Researcher: The starting design is a 74-residue minibinder against a response regulator from an unclassified Bdellovibrio, possibly just one domain of it.

Target: MESTERPEPRSLAIHLIEDDDDHAGIVVRLLARAASSSSVERSKDGVEAIEYLEQKKQEEKRKLPDLILLDLKLPKKDGHEVLQYIKEDPILHSIPVVILSTSDAESDRTRAYELYANSYLVKPLELGSFKDLTDEIVRYWGIWNIPAAEKKQNGSNGINGAKPNGSVSESRP

Starting binder: DELIELLEEAIKKYRESGRILYLPTADENGHPGAKQIDMKGKTDEEVLKEMEDLLSNYPSEEQKIAAVRFLLLQ

The predicted pose of the binder on its target:
């Protein structure tokens, strides 16, 4: 029988910045189903999000989030301000930020990409579509977190996200 | 094959909606990013080739497919 148990992927540490408890609950539940080894930390507003990230920067032993899911419509501090804060920070700017918003306005999408968002997703209205969305978030962002099962990237440090498959472009520098 | 079919689906979706296409890409150092593709004045074949070129930094076809599936959600 073909094993369906893949090599264990690394856990994704996801930071969800979402003020709506119902949307957050849906996202957290669906992410847990899609990637049970991953974790989700939630901030309910932009001030809380920035405080969390500032604390994580100061904790050398702790990993920063691997991925941030950011709702643009946040109380207290606008999500665009949070995005700008993250992407202007010399430590945090490398964390991928995926916008998860109720707005499908092109001006909102353009503005987010101008502030270096990595992706812009519109929250689906239907639960089935929401499940598909979270499945694809985990699938796509998991390719950046898969350990090199073989000879990972030993000396070369600049991990090119290579390796999930191992055999392509394996030349080490 | 599957990658080409997904790319054609993406091109059709974005032409029909008129939305700006931001393709999920990997840069030369393997870091994730996004690249805008301007489809105006280009044939589907030209857009597809441009997308394939931009996806070339992904090390596997599976990762390219994951990127285009992710694009289709946007």
């Amino acid at each position: 029988m073909e094993s369906t148990e893949r090599p264990e992927p690394r856990s994704l540490a996801i930071h969800l910045i979402e003020d709506d408890d119902d949307h957050a609950g849906i996202v957290v539940r669906l992410l847990a189903r899609a990637a049970s080894s991953s974790s989700v930390e939630r901030s309910k507003d932009g001030v809380e999000a920035i405080e969390y990230l500032e604390q994580k920067k100061q904790e050398e032993k702790r990993k920063l989030p691997d991925l941030i899911l950011l709702d643009l419509k946040l109380p207290k501090k606008d999500g665009h301000e949070v995005l700008q804060y993250i992407k202007e920070d010399p430590i945090l700017h490398s964390i991928p930020v995926v916008i998860l918003s109720t707005s499908d306005a092109e001006s909102d999408r353009t503005r987010a990409y101008e502030l270096y968002a990595n992706s812009y997703l519109v929250k689906p209205l239907e639960l089935g579509s929401f499940k598909d969305l979270t499945d694809e978030i985990v699938r796509y962002w998991g390719i950046w977190n898969i350990p090199a099962a073989e000879k990972k990237q030993n000396g070369s440090n600049g991990i090119n996200g290579a390796k999930p498959n191992g055999s392509v472009s394996e030349s080490r520098p | 094959d599957e990658l080409i079919e997904l790319l054609e689906e993406a091109i059709k979706k974005y032409r029909e909606s008129g939305r700006i296409l931001y393709l999920p890409t990997a840069d030369e150092n393997g870091h994730p990013g996004a690249k805008q593709i301007d489809m105006k004045g280009k044939t589907d074949e030209e857009v597809l080739k441009e997308m394939e070129d931009l996806l070339s930094n992904y090390p596997s076809e599976e990762q390219k497919i994951a990127a285009v599936r992710f694009l289709l959600l946007q």

How does it sit?

Modeller: The structures and binding effects here all come from computation, with nothing measured. The binder's loop residues R19 and I20 hydrogen-bond to the target at D104, E106 and R109. Farther along, Y22 and A34 rest against target Y113, and P32 against P96 and W141. The binder's third helix brings A66, A67, R69, F70 and L73 onto the target helix bearing E136 to Y140. Binder Y58 hydrogen-bonds to target Y140, and Q74 to Y113 and the backbone of Y120.

Researcher: What happens when the binder gets R19→Y and P24→H?

Modeller: The pair is predicted to impair binding severely. Y19 keeps the hydrogen bond to target D104's backbone but gives up arginine's contact with R109, as does binder Y22. H24 engages target Y140 and W141, where proline only grazed Y140. The binder moves, perhaps because the loop loses proline's rigidity, though either mutation could be responsible.

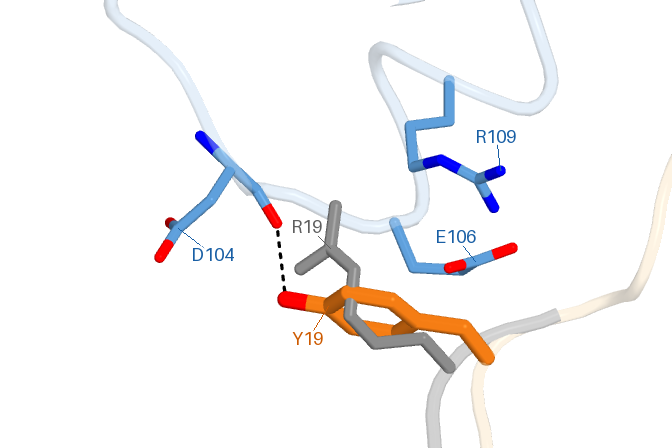
R19→Y near target D104, E106 and R109, with the old side chain gray, the new one orange and target residues blue. Each close-up shows one of several predicted models, with close polar atoms joined by dashes; a bond that most other predictions lack is treated as absent in the text.

Researcher: And N57→F, in the binder's second helix?

Modeller: This is predicted to improve binding, and it becomes the current lead. Asparagine had no lasting contact, whereas phenylalanine lies against target W144 and I159, plausibly covering greasy surface that suits an aromatic ring. As the binder resettles, its R69 also forms a salt bridge with target E136.

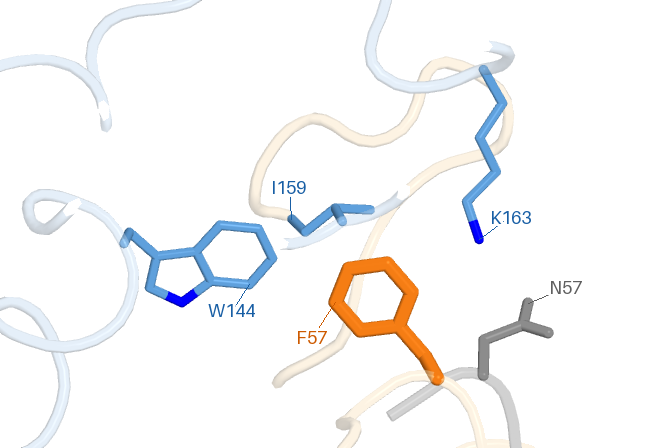
N57→F with target W144, I159 and K163.

Researcher: What do Y22→L and E28→P do to that lead?

Modeller: They are expected to impair binding greatly. Leucine retains tyrosine's contact with target Y113 but not R109, and P28 merely brushes target S94. New backbone hydrogen bonds form elsewhere, but binder I20 loses its own to target E106 and R109. Either mutation may have dislodged that end of the loop.

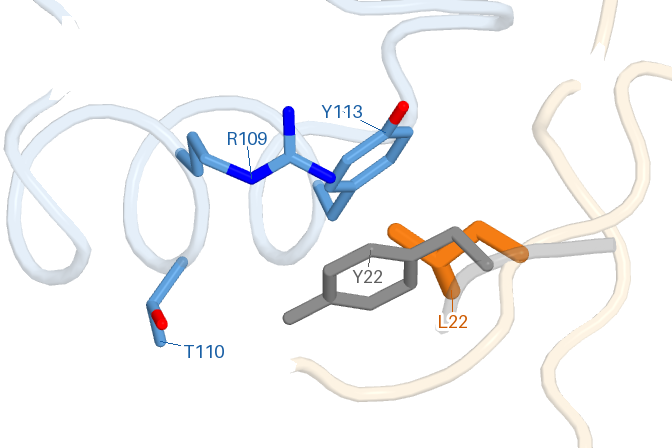
Y22→L beside target R109, T110 and Y113.

Researcher: How about R19→E with P32→A?

Modeller: Together they impair predicted binding. Glutamate might seem a good partner for target R109, yet it hardly reaches it, and arginine's hydrogen bond and salt bridge to target D104 disappear. Position 32 leaves target N118, W141 and W144 for K87, H93 and S94. Both losses could matter.

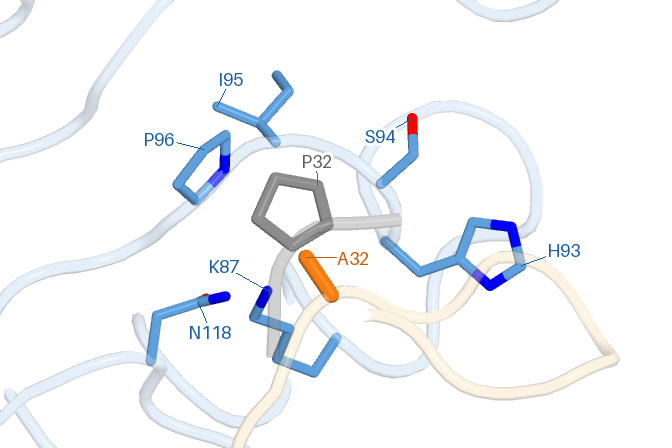
P32→A among target K87, H93, S94, P96 and N118.

Researcher: Suppose the candidate carries F57→A and Q63→R.

Modeller: That combination is predicted to impair binding. Alanine is too short for target W144 and I159, while R63 simply takes over glutamine's contact with target I143. Binder Y58 loses I143, and the R69 salt bridge goes. Removing the ring is a likely cause, although it isn't isolated here.

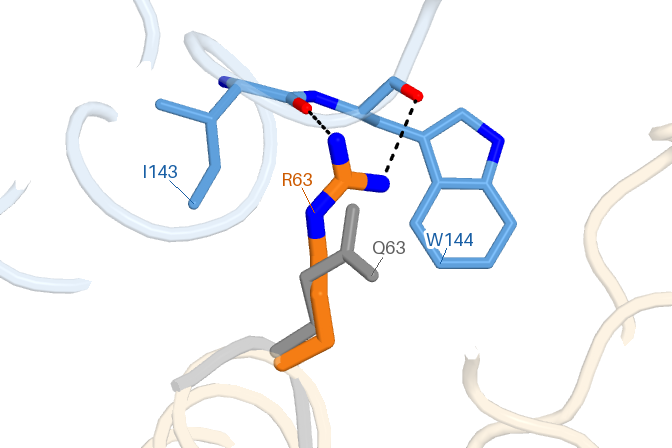
Q63→R next to target I143 and W144.

Researcher: What does H31→F do alone?

Modeller: It should impair binding, according to the prediction. The binder shifts, but phenylalanine sits against target S94 just as histidine did, so the contacts don't explain the decline.

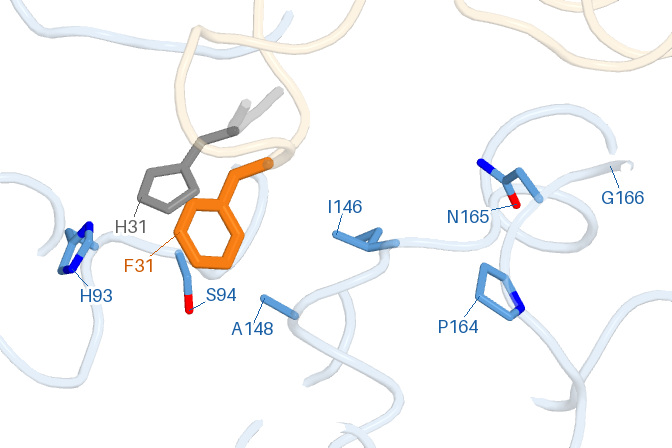
H31→F with target H93, S94 and P164 nearby.

Researcher: And P32→V combined with A66→N?

Modeller: These are predicted to impair binding sharply. V32 makes only glancing contacts in place of proline's backbone hydrogen bond to target N118 and its fit against W141 and W144. Polar N66 skims target R139, Y140 and I143, where alanine sat snugly on Y140. Binder R69 also lets go of target E136. Both sites seem to fit less well.

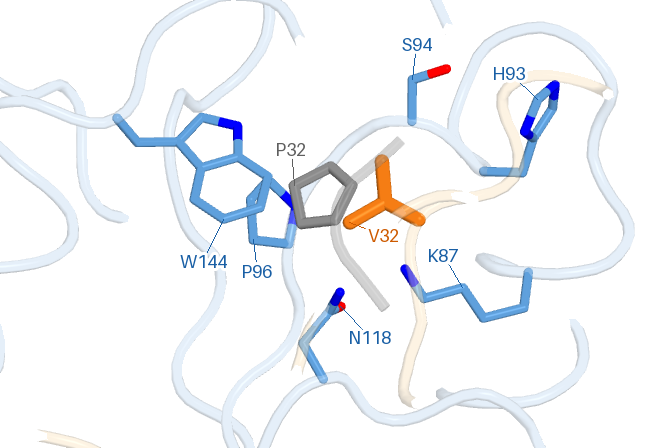
P32→V amid target K87, H93, S94, N118 and W144.

Researcher: Where do Y22→R and N29→M leave us?

Modeller: The current lead stands, since they are predicted to impair binding. M29 reaches target P96 and W141, which asparagine did not. R22 keeps target Y113 but loses R109, possibly through charge repulsion. However, neutral leucine lost that contact too, and both candidates lose binder I20's backbone hydrogen bonds, so the missing ring may matter more.

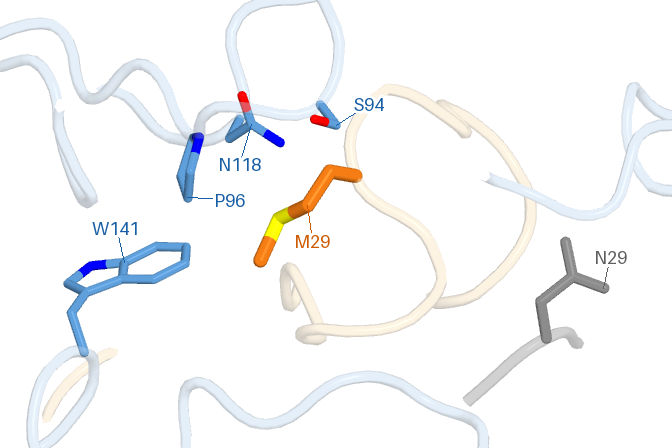
N29→M facing target S94, P96, N118 and W141.

Researcher: What about H31→F together with A66→I?

Modeller: This pairing is predicted to improve binding and becomes the current lead. Isoleucine extends alanine's contact with target Y140 to R139 and I143. F31 leaves target S94 and just grazes W144, while binder R19 loses its salt bridge. Since H31→F alone was unfavorable, I66 probably supplies the gain, its branched hydrocarbon filling space that alanine left open.

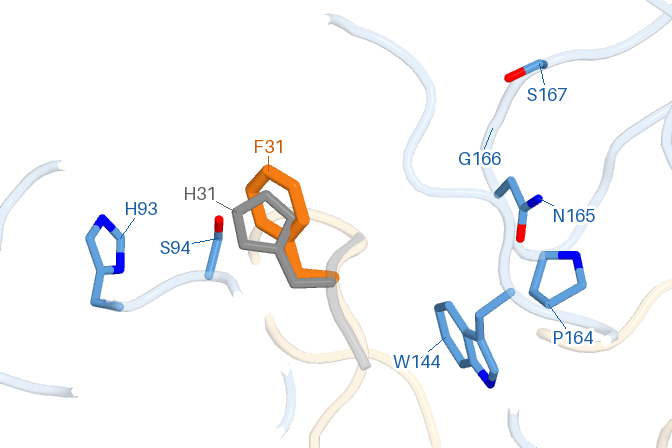
H31→F near target H93, S94, W144 and P164.

Researcher: How do Y14→L and F57→R fare?

Modeller: The modelled effect is to impair binding. L14 loses tyrosine's faint touch on target R109, while R57 still lies against W144. R19 regains its salt bridge, but binder I20, P32 and Q74 lose contacts with target E106, W141 and Y113, respectively. The blame can't be divided between the mutations.

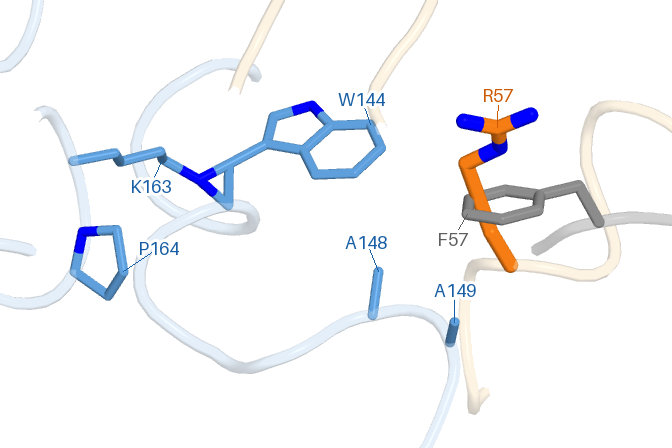
F57→R alongside target W144, K163 and P164.

Researcher: What is the effect of I20→T?

Modeller: Predicted binding is essentially unchanged, so it isn't adopted. Threonine preserves the backbone hydrogen bonds to target E106 and R109 and adds another to E106. An exposed hydrogen bond may gain little because it replaces bonds to water.

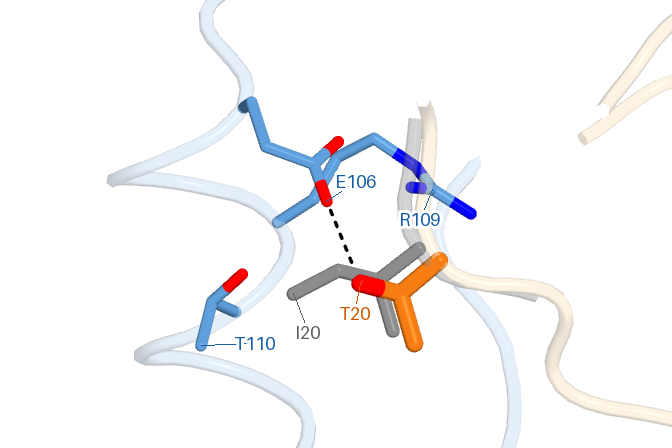
I20→T by target E106, R109 and T110.

Researcher: And I20→T along with A34→P?

Modeller: The two are predicted to improve binding, and both enter the current lead. T20 bonds as it did alone. Proline keeps alanine's contact with target Y113 and adds N118, and binder Q74 gains a hydrogen bond to target S119. With threonine neutral by itself, P34 is the likely contributor, perhaps by stiffening the loop in a useful shape.

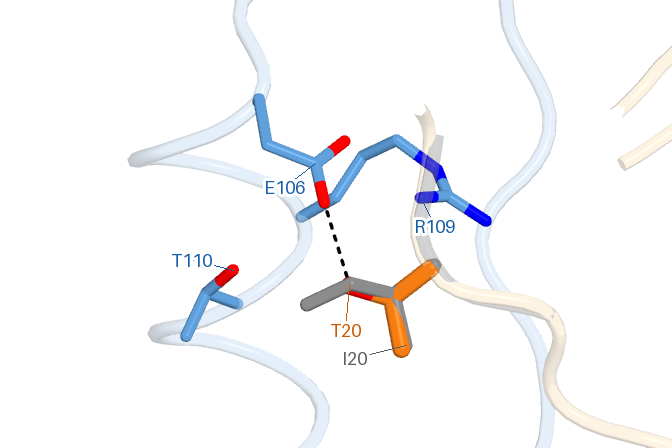
I20→T and the neighboring target residues E106, R109 and T110.

Researcher: What comes of P32→F with F57→R?

Modeller: They are expected to impair binding. Neither new residue holds a steady contact, so position 32 gives up target N118, W141 and W144, and position 57 gives up W144. Binder F31 moves onto target P96, Y140 and W141, apparently without making up the difference, and Q74 loses its bond to S119.

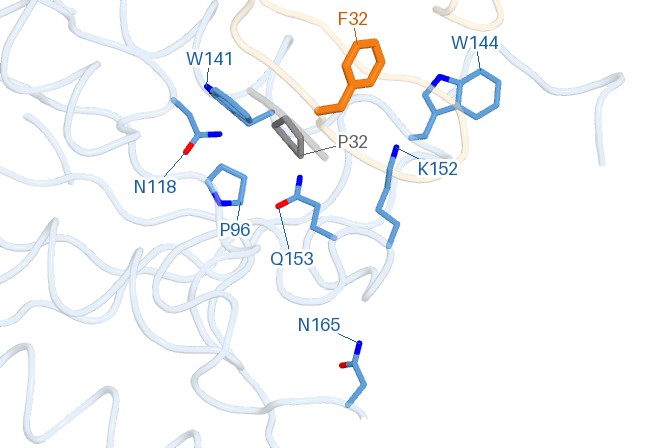
P32→F with target P96, N118, W141 and W144.

Researcher: What if the third helix takes R69→V and L73→Y?

Modeller: That is predicted to impair binding drastically. In the current lead, both residues lie against target E136, and L73 also meets L133. Now the binder docks differently, with V69 on the target's G25, I26 and R29, and Y73 near the target's H23, I26, K123, P124 and F130. This suggests that at least one of the old side chains helps seat the helix.

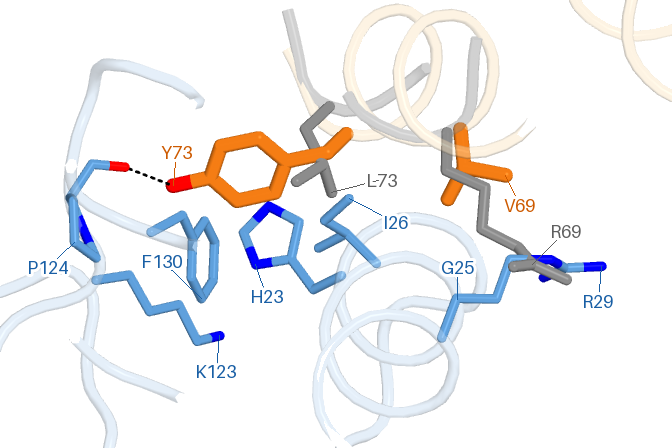
L73→Y and R69→V with target H23, I26, R29, K123 and F130.

Researcher: And Y14→M, in the binder's first helix?

Modeller: It is predicted to impair binding substantially. Tyrosine only brushed target R109, and methionine makes no steady contact. The binder shifts, its L73 reaching target L121 while Q74 loses S119 and L121. So faint a direct contact hardly explains the result. Y14 may support the binder's own fold, which would also fit the decline in the leucine candidate.

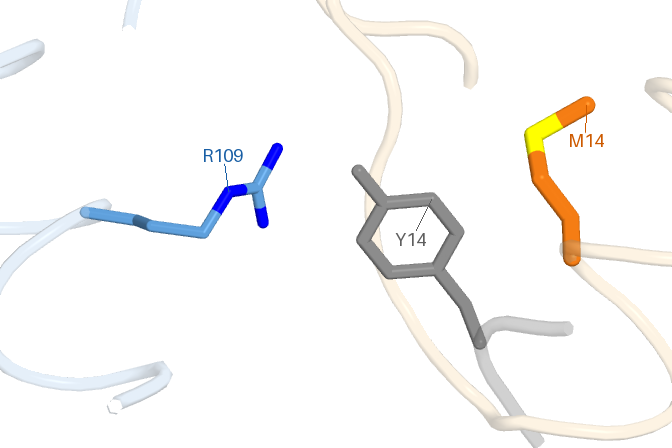
Y14→M opposite target R109.

Researcher: Which design comes out best overall?

Modeller: The one carrying I20→T, H31→F, A34→P, N57→F and A66→I. Together these are predicted to improve binding greatly over the start, and the interface is modelled with confidence.

Final binder: DELIELLEEAIKKYRESGRTLYLPTADENGFPGPKQIDMKGKTDEEVLKEMEDLLSFYPSEEQKIIAVRFLLLQ

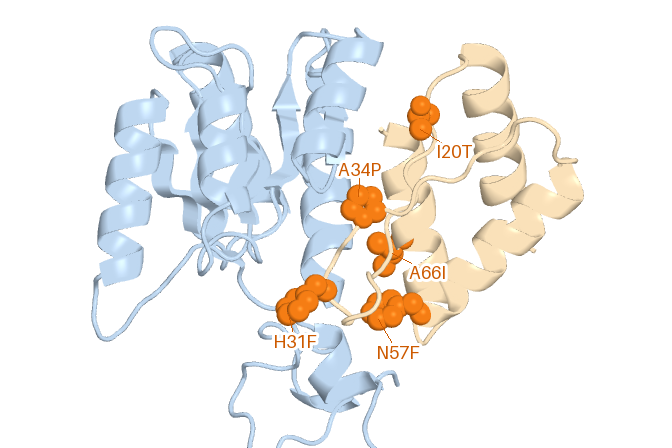
The final complex, with the target pale blue, the binder pale orange and side chains that differ from the start as orange spheres.

Researcher: So what does this target want from a binder?

Modeller: The predictions favor nonpolar cover for the target's Y140, W141, I143 and W144. On the binder, that means an aromatic ring at 57, a branched hydrophobic residue at 66 and proline at 32. Binder F70 and Y58 also sit on this patch, though neither was varied. R69 and L73 appear to seat the helix against target E136 and L133, with Q74 bonding to S119.

Along the binder's loop, they favor proline at 34 against target Y113 and N118, tyrosine at 22, and arginine at 19 near target D104. Position 20 accepts isoleucine or threonine, both keeping backbone bonds to target E106 and R109. F31 is carried along without evidence that it helps.

They argue against replacing Y14 despite its slight contact. More tentatively, since these mutations came in pairs, they disfavor replacing P32, R69 or L73, removing the rings at 22 or 57, and putting a polar residue at 66. New contacts seldom compensate when the loop's existing ones come loose.